# Single replacements in a minibinder against a cupin family protein

The target is a quercetin dioxygenase-like cupin family protein from Pseudomonadota.

Target sequence: MRITRRDVGIAAVAILCGWGAGALAQQHDVLGPAVWDWNKLAVKKTDVGEIRDLVRRPTATLDELEMHVTTLNPGLSSHPPHTHPNEELVIIDTGTVETLSGGKWERLGPGSVIFNASNAPHALRNAGGTPATYHVINWKTAATPAK

Starting binder sequence: QEEEEEEEEFERRMAKHMLKKFLKWEKKGKMDEISEELLEIFLEEVKEKGFDVDELLADDDDDDDDDDDDLYQ

Here is the predicted structure of the unmutated complex.
Amino acid sequence: MRITRRDVGIAAVAILCGWGAGALAQQHDVLGPAVWDWNKLAVKKTDVGEIRDLVRRPTATLDELEMHVTTLNPGLSSHPPHTHPNEELVIIDTGTVETLSGGKWERLGPGSVIFNASNAPHALRNAGGTPATYHVINWKTAATPAK
Amino acid sequence: QEEEEEEEEFERRMAKHMLKKFLKWEKKGKMDEISEELLEIFLEEVKEKGFDVDELLADDDDDDDDDDDDLYQ
């Protein structure tokens, strides 16, 4: 049996049409590449300071990615100590905070990172005399407990 | 000496504020079994620091800033 130029052409056309259409359709429902410019974030005043919402959407691998930036005035907290199934990072940008982690309170300054494991008790408060600002990044996957 | 008194007052204000946050969660129906355990632990911490929970609550007669500014919701 001889492979002809027609056989190669048919295979090439079918491959290009199938691959292109399928690849484009699979990315419409999730968050793609994005940037959030600090200077353009909308600031919402809260009873304890400020919040800047970035995103709450699924990604290609996460059922939910939620990000926001919180500013706490001195001595305040957004909520009481609690748990949640989402895993969470908190990255300290400015100020001095205290965090309850692993059953212990720790005092942290700028550049510090907190990982709150799924359903681990945690808390965070501004323990300094100036506003504290930090990024909160949390997510859910198919493995995240319902509660 | 004076710095120690200012630090104690700051800690007292932090404790009072946290207690208010628990009460706000209770008012909104957000307290679950784990939250109640955490509140119990927090109350013991407050007592160990020498603060009187009833006095902290008695000083607060108007935390009616109940709006929907929950940061995660």

All structures and effects on binding described here are computed predictions, not measurements.

## K24R

Lys24, in the binder's first helix, has no stable contact with the target. In the K24R mutant, predicted recognition of the target is about equal to that of the parent, here the starting design. Arg24 also stays unengaged, and a new backbone hydrogen bond between the binder's Gln73 and the target's Ser78 brings no evident benefit. The parent is kept.

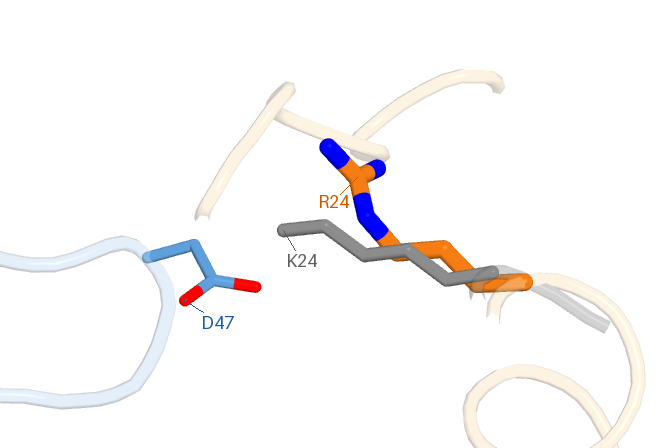
K24R near the target's Asp47, with the old side chain in gray, the new one in orange and target residues in blue. Only one of the repeated predictions is pictured each time, with dashes for its possible hydrogen bonds; the description keeps to bonds found in a majority of the models.

## D69E

Asp69 lies in the binder's acidic C-terminal tail and makes no lasting target contact. The D69E mutant is predicted to be about as good a binder as the parent, which is retained. Glu69 is longer but likewise finds no partner, suggesting that this position contributes little.

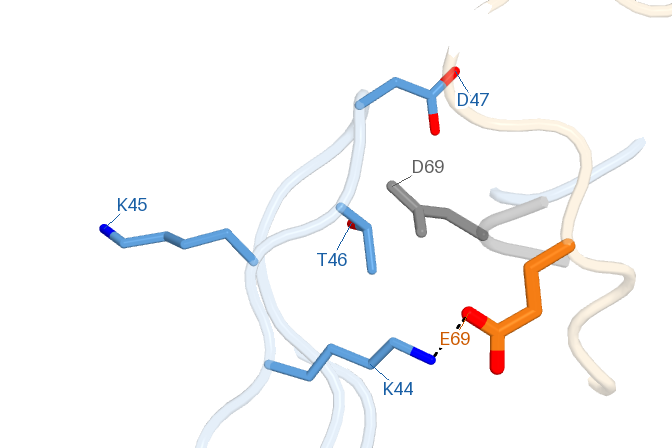
D69E with the target's Lys44, Lys45, Thr46 and Asp47.

## E45T

Glu45, in the binder's second helix, grazes the target's Trp105. The E45T replacement is expected to leave the binder less able to bind, and is dropped. No reliable pose emerges. Threonine is shorter, uncharged and less suited to a helix, so it may lose both the reach to Trp105 and an attraction to the target's nearby Arg125.

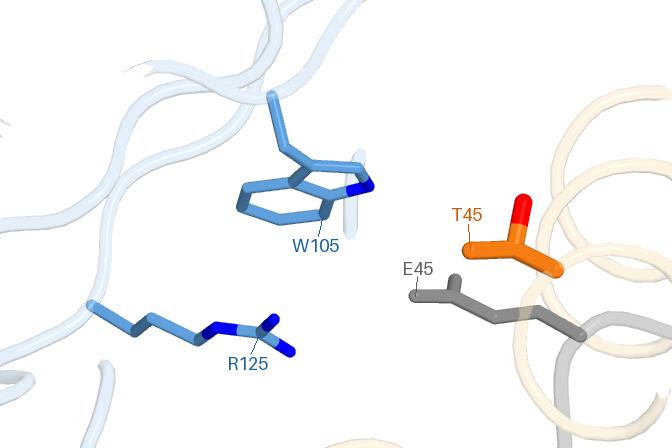
E45T with the target's Trp105 and Arg125.

## L71D

Leu71, in the binder's tail, rests against the target's Ile51. Given L71D, the model expects essentially unaltered binding. Asp71 does not maintain the contact, so this hydrophobic pairing appears dispensable. The parent stays.

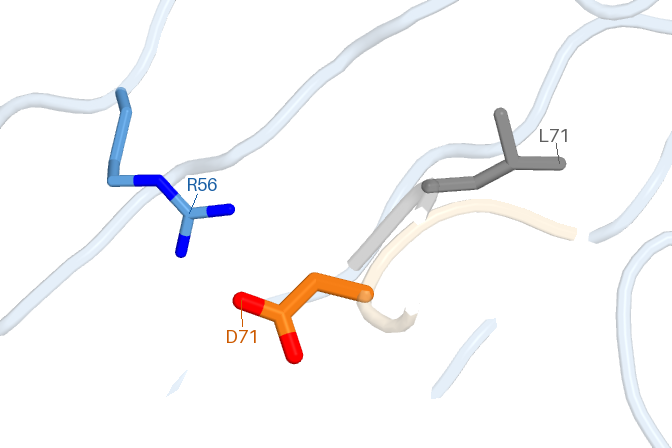
L71D near the target's Arg56, with the parent laid onto the mutant's pose.

## H17F

His17, in the binder's first helix, packs against the target's Leu76 and Ser77 and hydrogen-bonds to the Ser77 backbone. The predicted consequence of H17F is greatly weakened binding, and the mutant is discarded. It cannot be placed on the target with confidence. Phenylalanine keeps a ring but lacks the imidazole nitrogens, so the likely cause is a backbone group left without its hydrogen-bond partner.

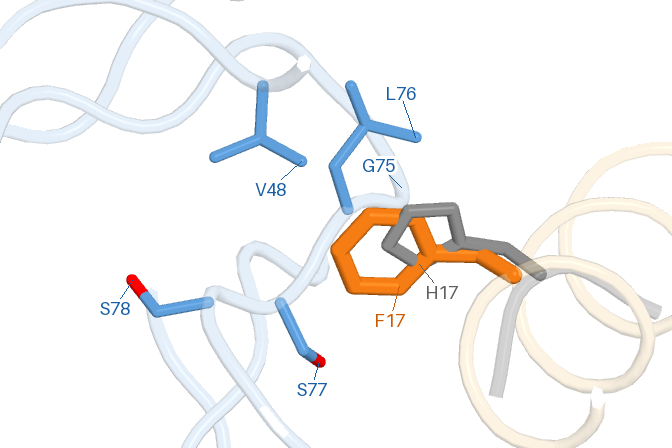
H17F laid onto the parent's pose, with the target's Val48 and Gly75 to Ser78.

## E45R

This replacement reverses the charge of the binder's Glu45, which lightly touches the target's Trp105. In the E45R mutant, predicted recognition is far poorer than in the parent, which is kept. The pose is again uncertain. Removing the negative charge with threonine is harmful and reversing it is more so, a trend consistent with the target's Arg125 favoring an acidic neighbor.

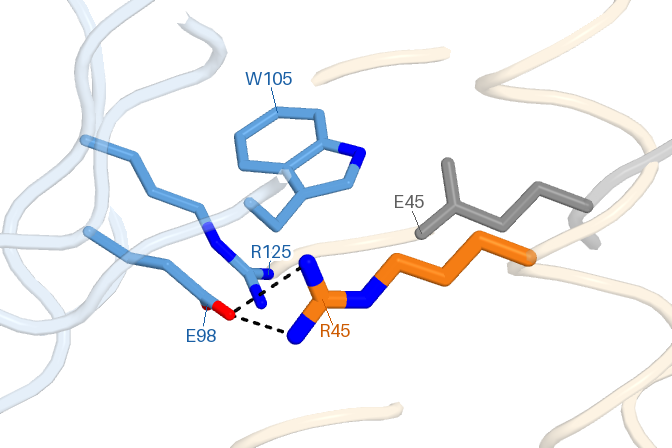
E45R with the target's Glu98, Trp105 and Arg125.

## F10I

Phe10, in the binder's first helix, lies against the target's Pro74, Gly75 and Ala127. The F10I mutant is predicted to be a much worse binder than the parent and is set aside. It has no dependable binding mode. Isoleucine is hydrophobic but smaller and branched, and probably cannot cover these small loop residues as the flat phenyl ring does.

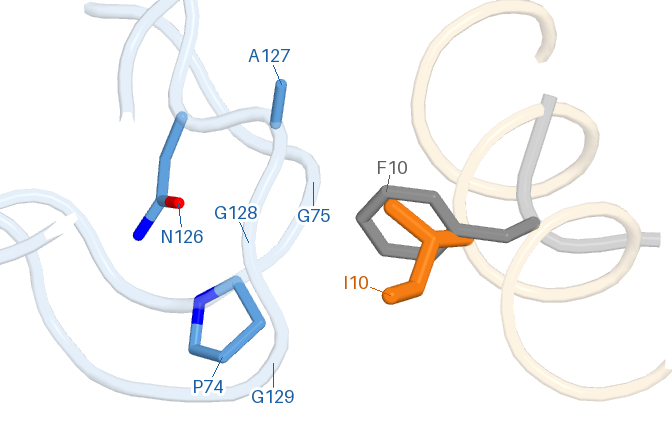
F10I with the target's Pro74, Gly75 and Asn126 to Gly129.

## D69A

This replacement removes the charge from the binder's Asp69, which has no regular partner on the target. D69A is expected to leave the binder about as able to bind as before, and the parent remains. Ala69 also makes no stable contact. Together with D69E, this suggests that neither length nor charge matters much here.

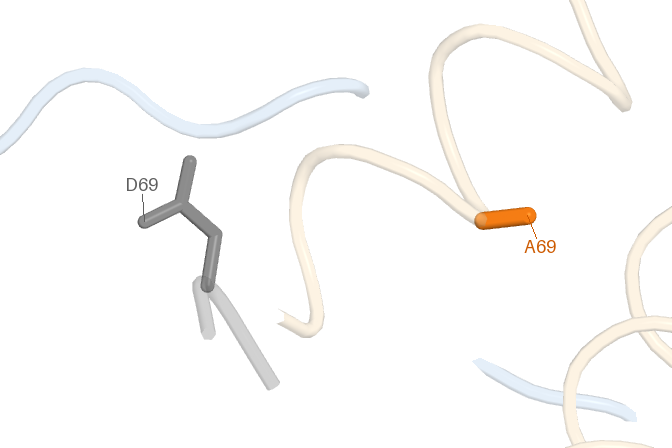
D69A with the parent laid onto the mutant's pose and no target residue close enough to be drawn.

## A15D

Ala15, in the binder's first helix, makes no persistent contact with the target. Given A15D, the model expects improved binding, and this mutant becomes the parent. Asp15 forms a salt bridge with the target's Arg125, and the binder's Met18 now packs against that same arginine. The binder's Lys21 loses its hydrogen bond to the backbone of the target's Ser78, but the new charge pair and packing apparently outweigh that loss.

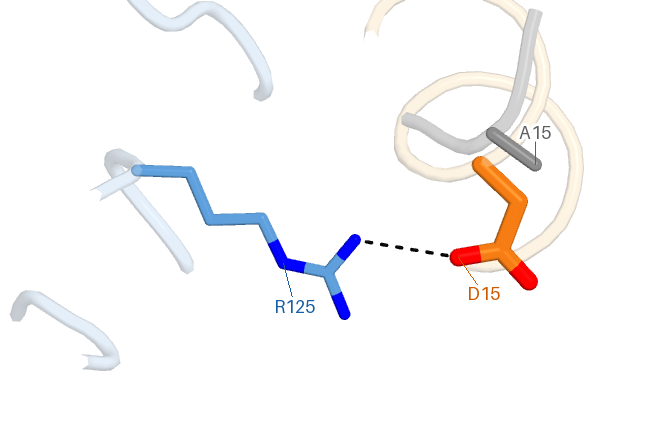
A15D with the target's Arg125.

## F10Y

This replacement adds a hydroxyl to the binder's Phe10, the ring that covers the target's Pro74, Gly75 and Ala127. The computed consequence of F10Y is severely weakened binding, so the A15D parent stands. No trustworthy pose is found. The hydroxyl may crowd the target's loops or be buried without a partner. With isoleucine also disfavored, the site seems to require both the shape and the nonpolar character of phenylalanine.

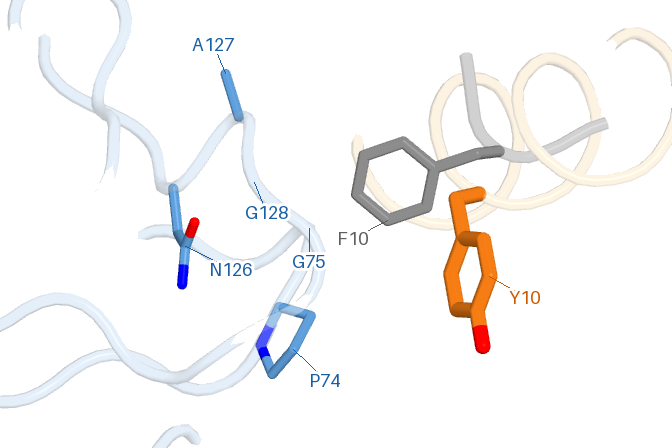
F10Y with the target's Pro74, Gly75, Asn126, Ala127 and Gly128.

## I41N

Ile41, in the binder's second helix, has no sustained target contact. In the I41N mutant, predicted recognition is far poorer than in the parent, and the replacement is rejected. The model no longer settles on a pose, which target contacts do not explain. One possibility is that Ile41 supports the binder's own fold, a role that polar, helix-disfavoring asparagine would fill poorly.

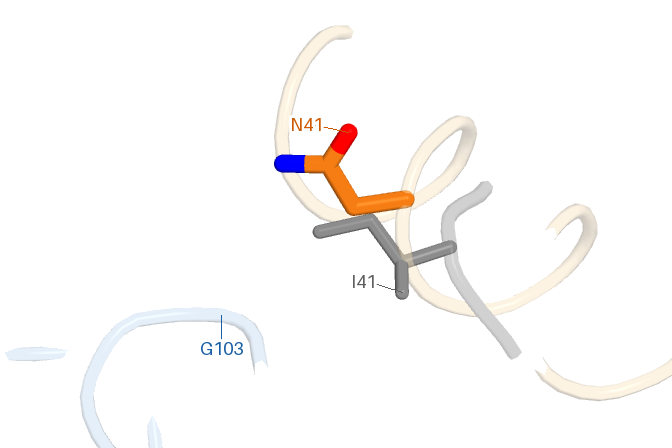
I41N near the target's Gly103.

## K21Q

Lys21, in the binder's first helix, forms a salt bridge with the target's Asp47 and packs along Ser78, His79 and Pro80. The K21Q mutant is modelled as a far worse binder than the parent and is not pursued. Its placement on the target is unreliable. Glutamine is neutral and shorter, so loss of the salt bridge, perhaps with some of the packing, is the likely cause.

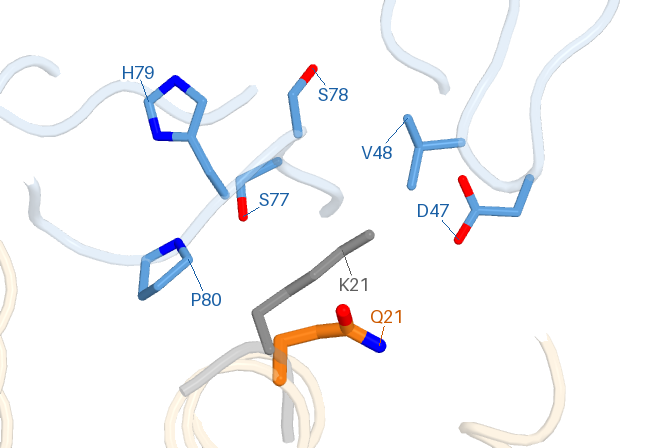
K21Q laid onto the parent's pose, with the target's Asp47, Val48 and Ser77 to Pro80.

## L38D

Leu38, in the binder's second helix, sits against the target's Pro81 and Pro121. L38D is expected to leave the binder much less able to bind, and the parent is retained. No convincing complex is obtained. Aspartate probably both gives up the hydrophobic packing and puts a charge against proline rings that cannot compensate for it.

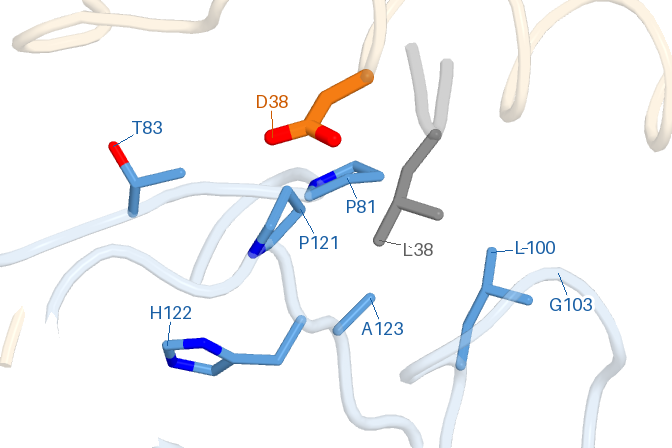
L38D laid onto the parent's pose, with target residues including Pro81, Thr83, Leu100 and Pro121.

## W25Y

Trp25, in the binder's first helix, packs against the target's His79, Pro80 and His82. Given W25Y, the model expects improved binding, and A15D/W25Y becomes the parent. Tyr25 keeps the contacts with His79 and Pro80 but not His82, and the binder shifts on the target. The smaller ring may let the helices seat better, although the contacts of Tyr25 alone do not account for the gain.

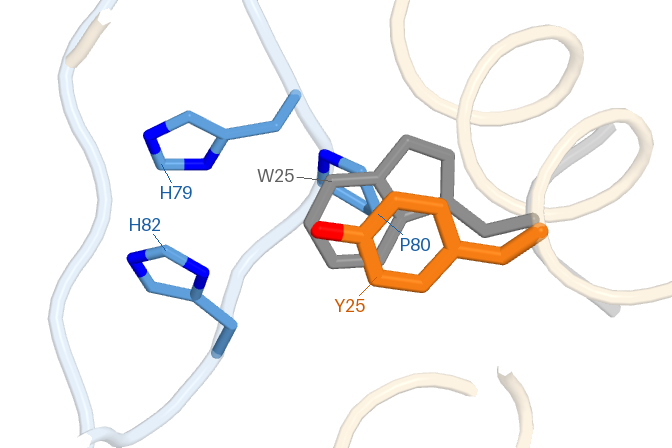
W25Y with the target's His79, Pro80 and His82.

## D70N

Asp70, in the binder's tail, has no consistent contact with the target. The predicted consequence of D70N is weakened binding, so the replacement is not carried forward. Asn70 only brushes the target's Ile51. The lost negative charge may matter, but the contacts offer no clear explanation.

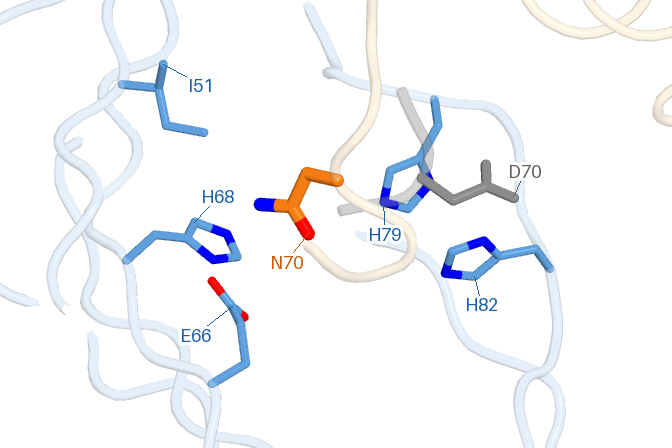
D70N with the target's Ile51, Glu66, His68, His79 and His82.

## D67L

Asp67, also in the binder's tail, lies close to the like-charged Asp47 of the target. In the D67L mutant, predicted recognition is about equal to that of the parent, which is kept. Leu67 removes the like-charge pairing and packs against the target's Thr46 and Ser78. The lack of benefit suggests that the tail is too mobile for either interaction to count for much.

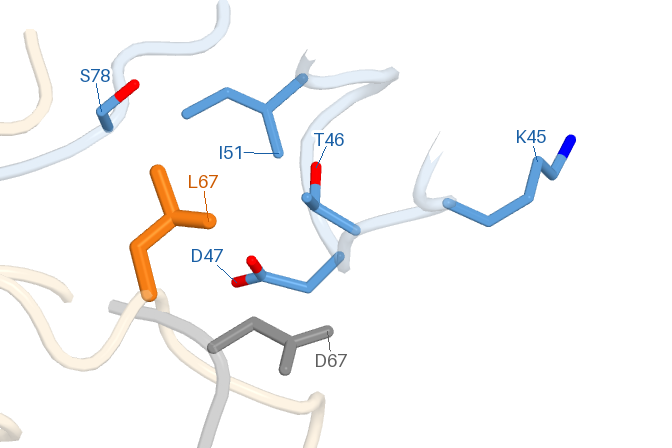
D67L with the target's Lys45, Thr46, Asp47, Ile51 and Ser78.

## Q73E

Gln73, the binder's C-terminal residue, has no fixed partner on the target. The Q73E mutant is predicted to bind about as well as the parent and is not adopted. Glu73 hydrogen-bonds to the target's His79, His82, His84 and His122, makes backbone hydrogen bonds with His68, Ser78 and Tyr134, and packs against Glu88 and Val136. The binder's Tyr72 also engages the target's His68 and His79. Repulsion from Glu88, or the cost of ordering the tail, may offset these contacts.

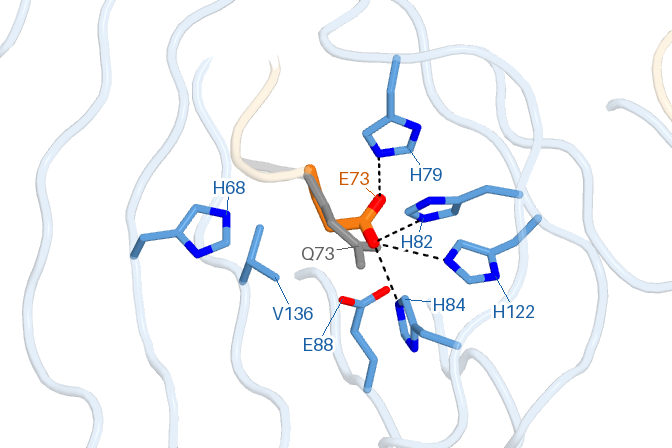
Q73E with the target's His68, His79, His82, His84, Glu88, His122 and Val136.

## The resulting design

The best design is A15D/W25Y. It is predicted to bind far better than the starting design, and its interface is modelled with confidence.

Final binder sequence: QEEEEEEEEFERRMDKHMLKKFLKYEKKGKMDEISEELLEIFLEEVKEKGFDVDELLADDDDDDDDDDDDLYQ

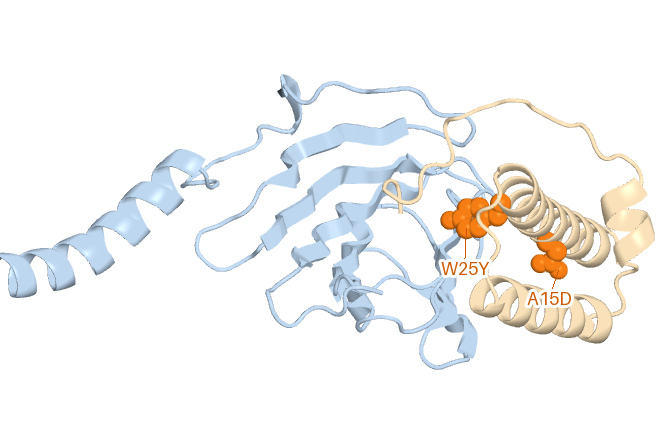
The final complex, with the target in pale blue, the binder in pale orange and the side chains that differ from the start as orange spheres.

## What the target wants from a binder

The predictions favor a helix laid along the target's loop from Pro74 to Pro81, with closely matched side chains. Binder position 10 calls for phenylalanine over Pro74, Gly75 and Ala127, position 17 for a histidine that can hydrogen-bond to the Ser77 backbone, and position 21 for a lysine paired with Asp47. At position 25, tyrosine is preferred to tryptophan against His79 and Pro80. The binder's Met14, Met18 and Phe22 complete this surface, though they remain untested.

On the second helix, the predictions favor hydrophobic Leu38 against the target's Pro81, His82 and Pro121, and the retention of Ile41, perhaps for the fold. Acidic residues suit the region around the target's Arg125 and Trp105. In the final design, the binder's Asp15 pairs with Arg125, while its Glu45 hydrogen-bonds to Trp105 and its Phe42 packs against that ring.

Replacements to avoid are those that reshape the ring at binder position 10, remove the polar interactions at 17 or 21, put polar side chains at 38 or 41, or take the negative charge from 45. The tail is mostly tolerant, apart from a preference for aspartate over asparagine at 70, and the extra contacts made there bring no predicted gain in binding.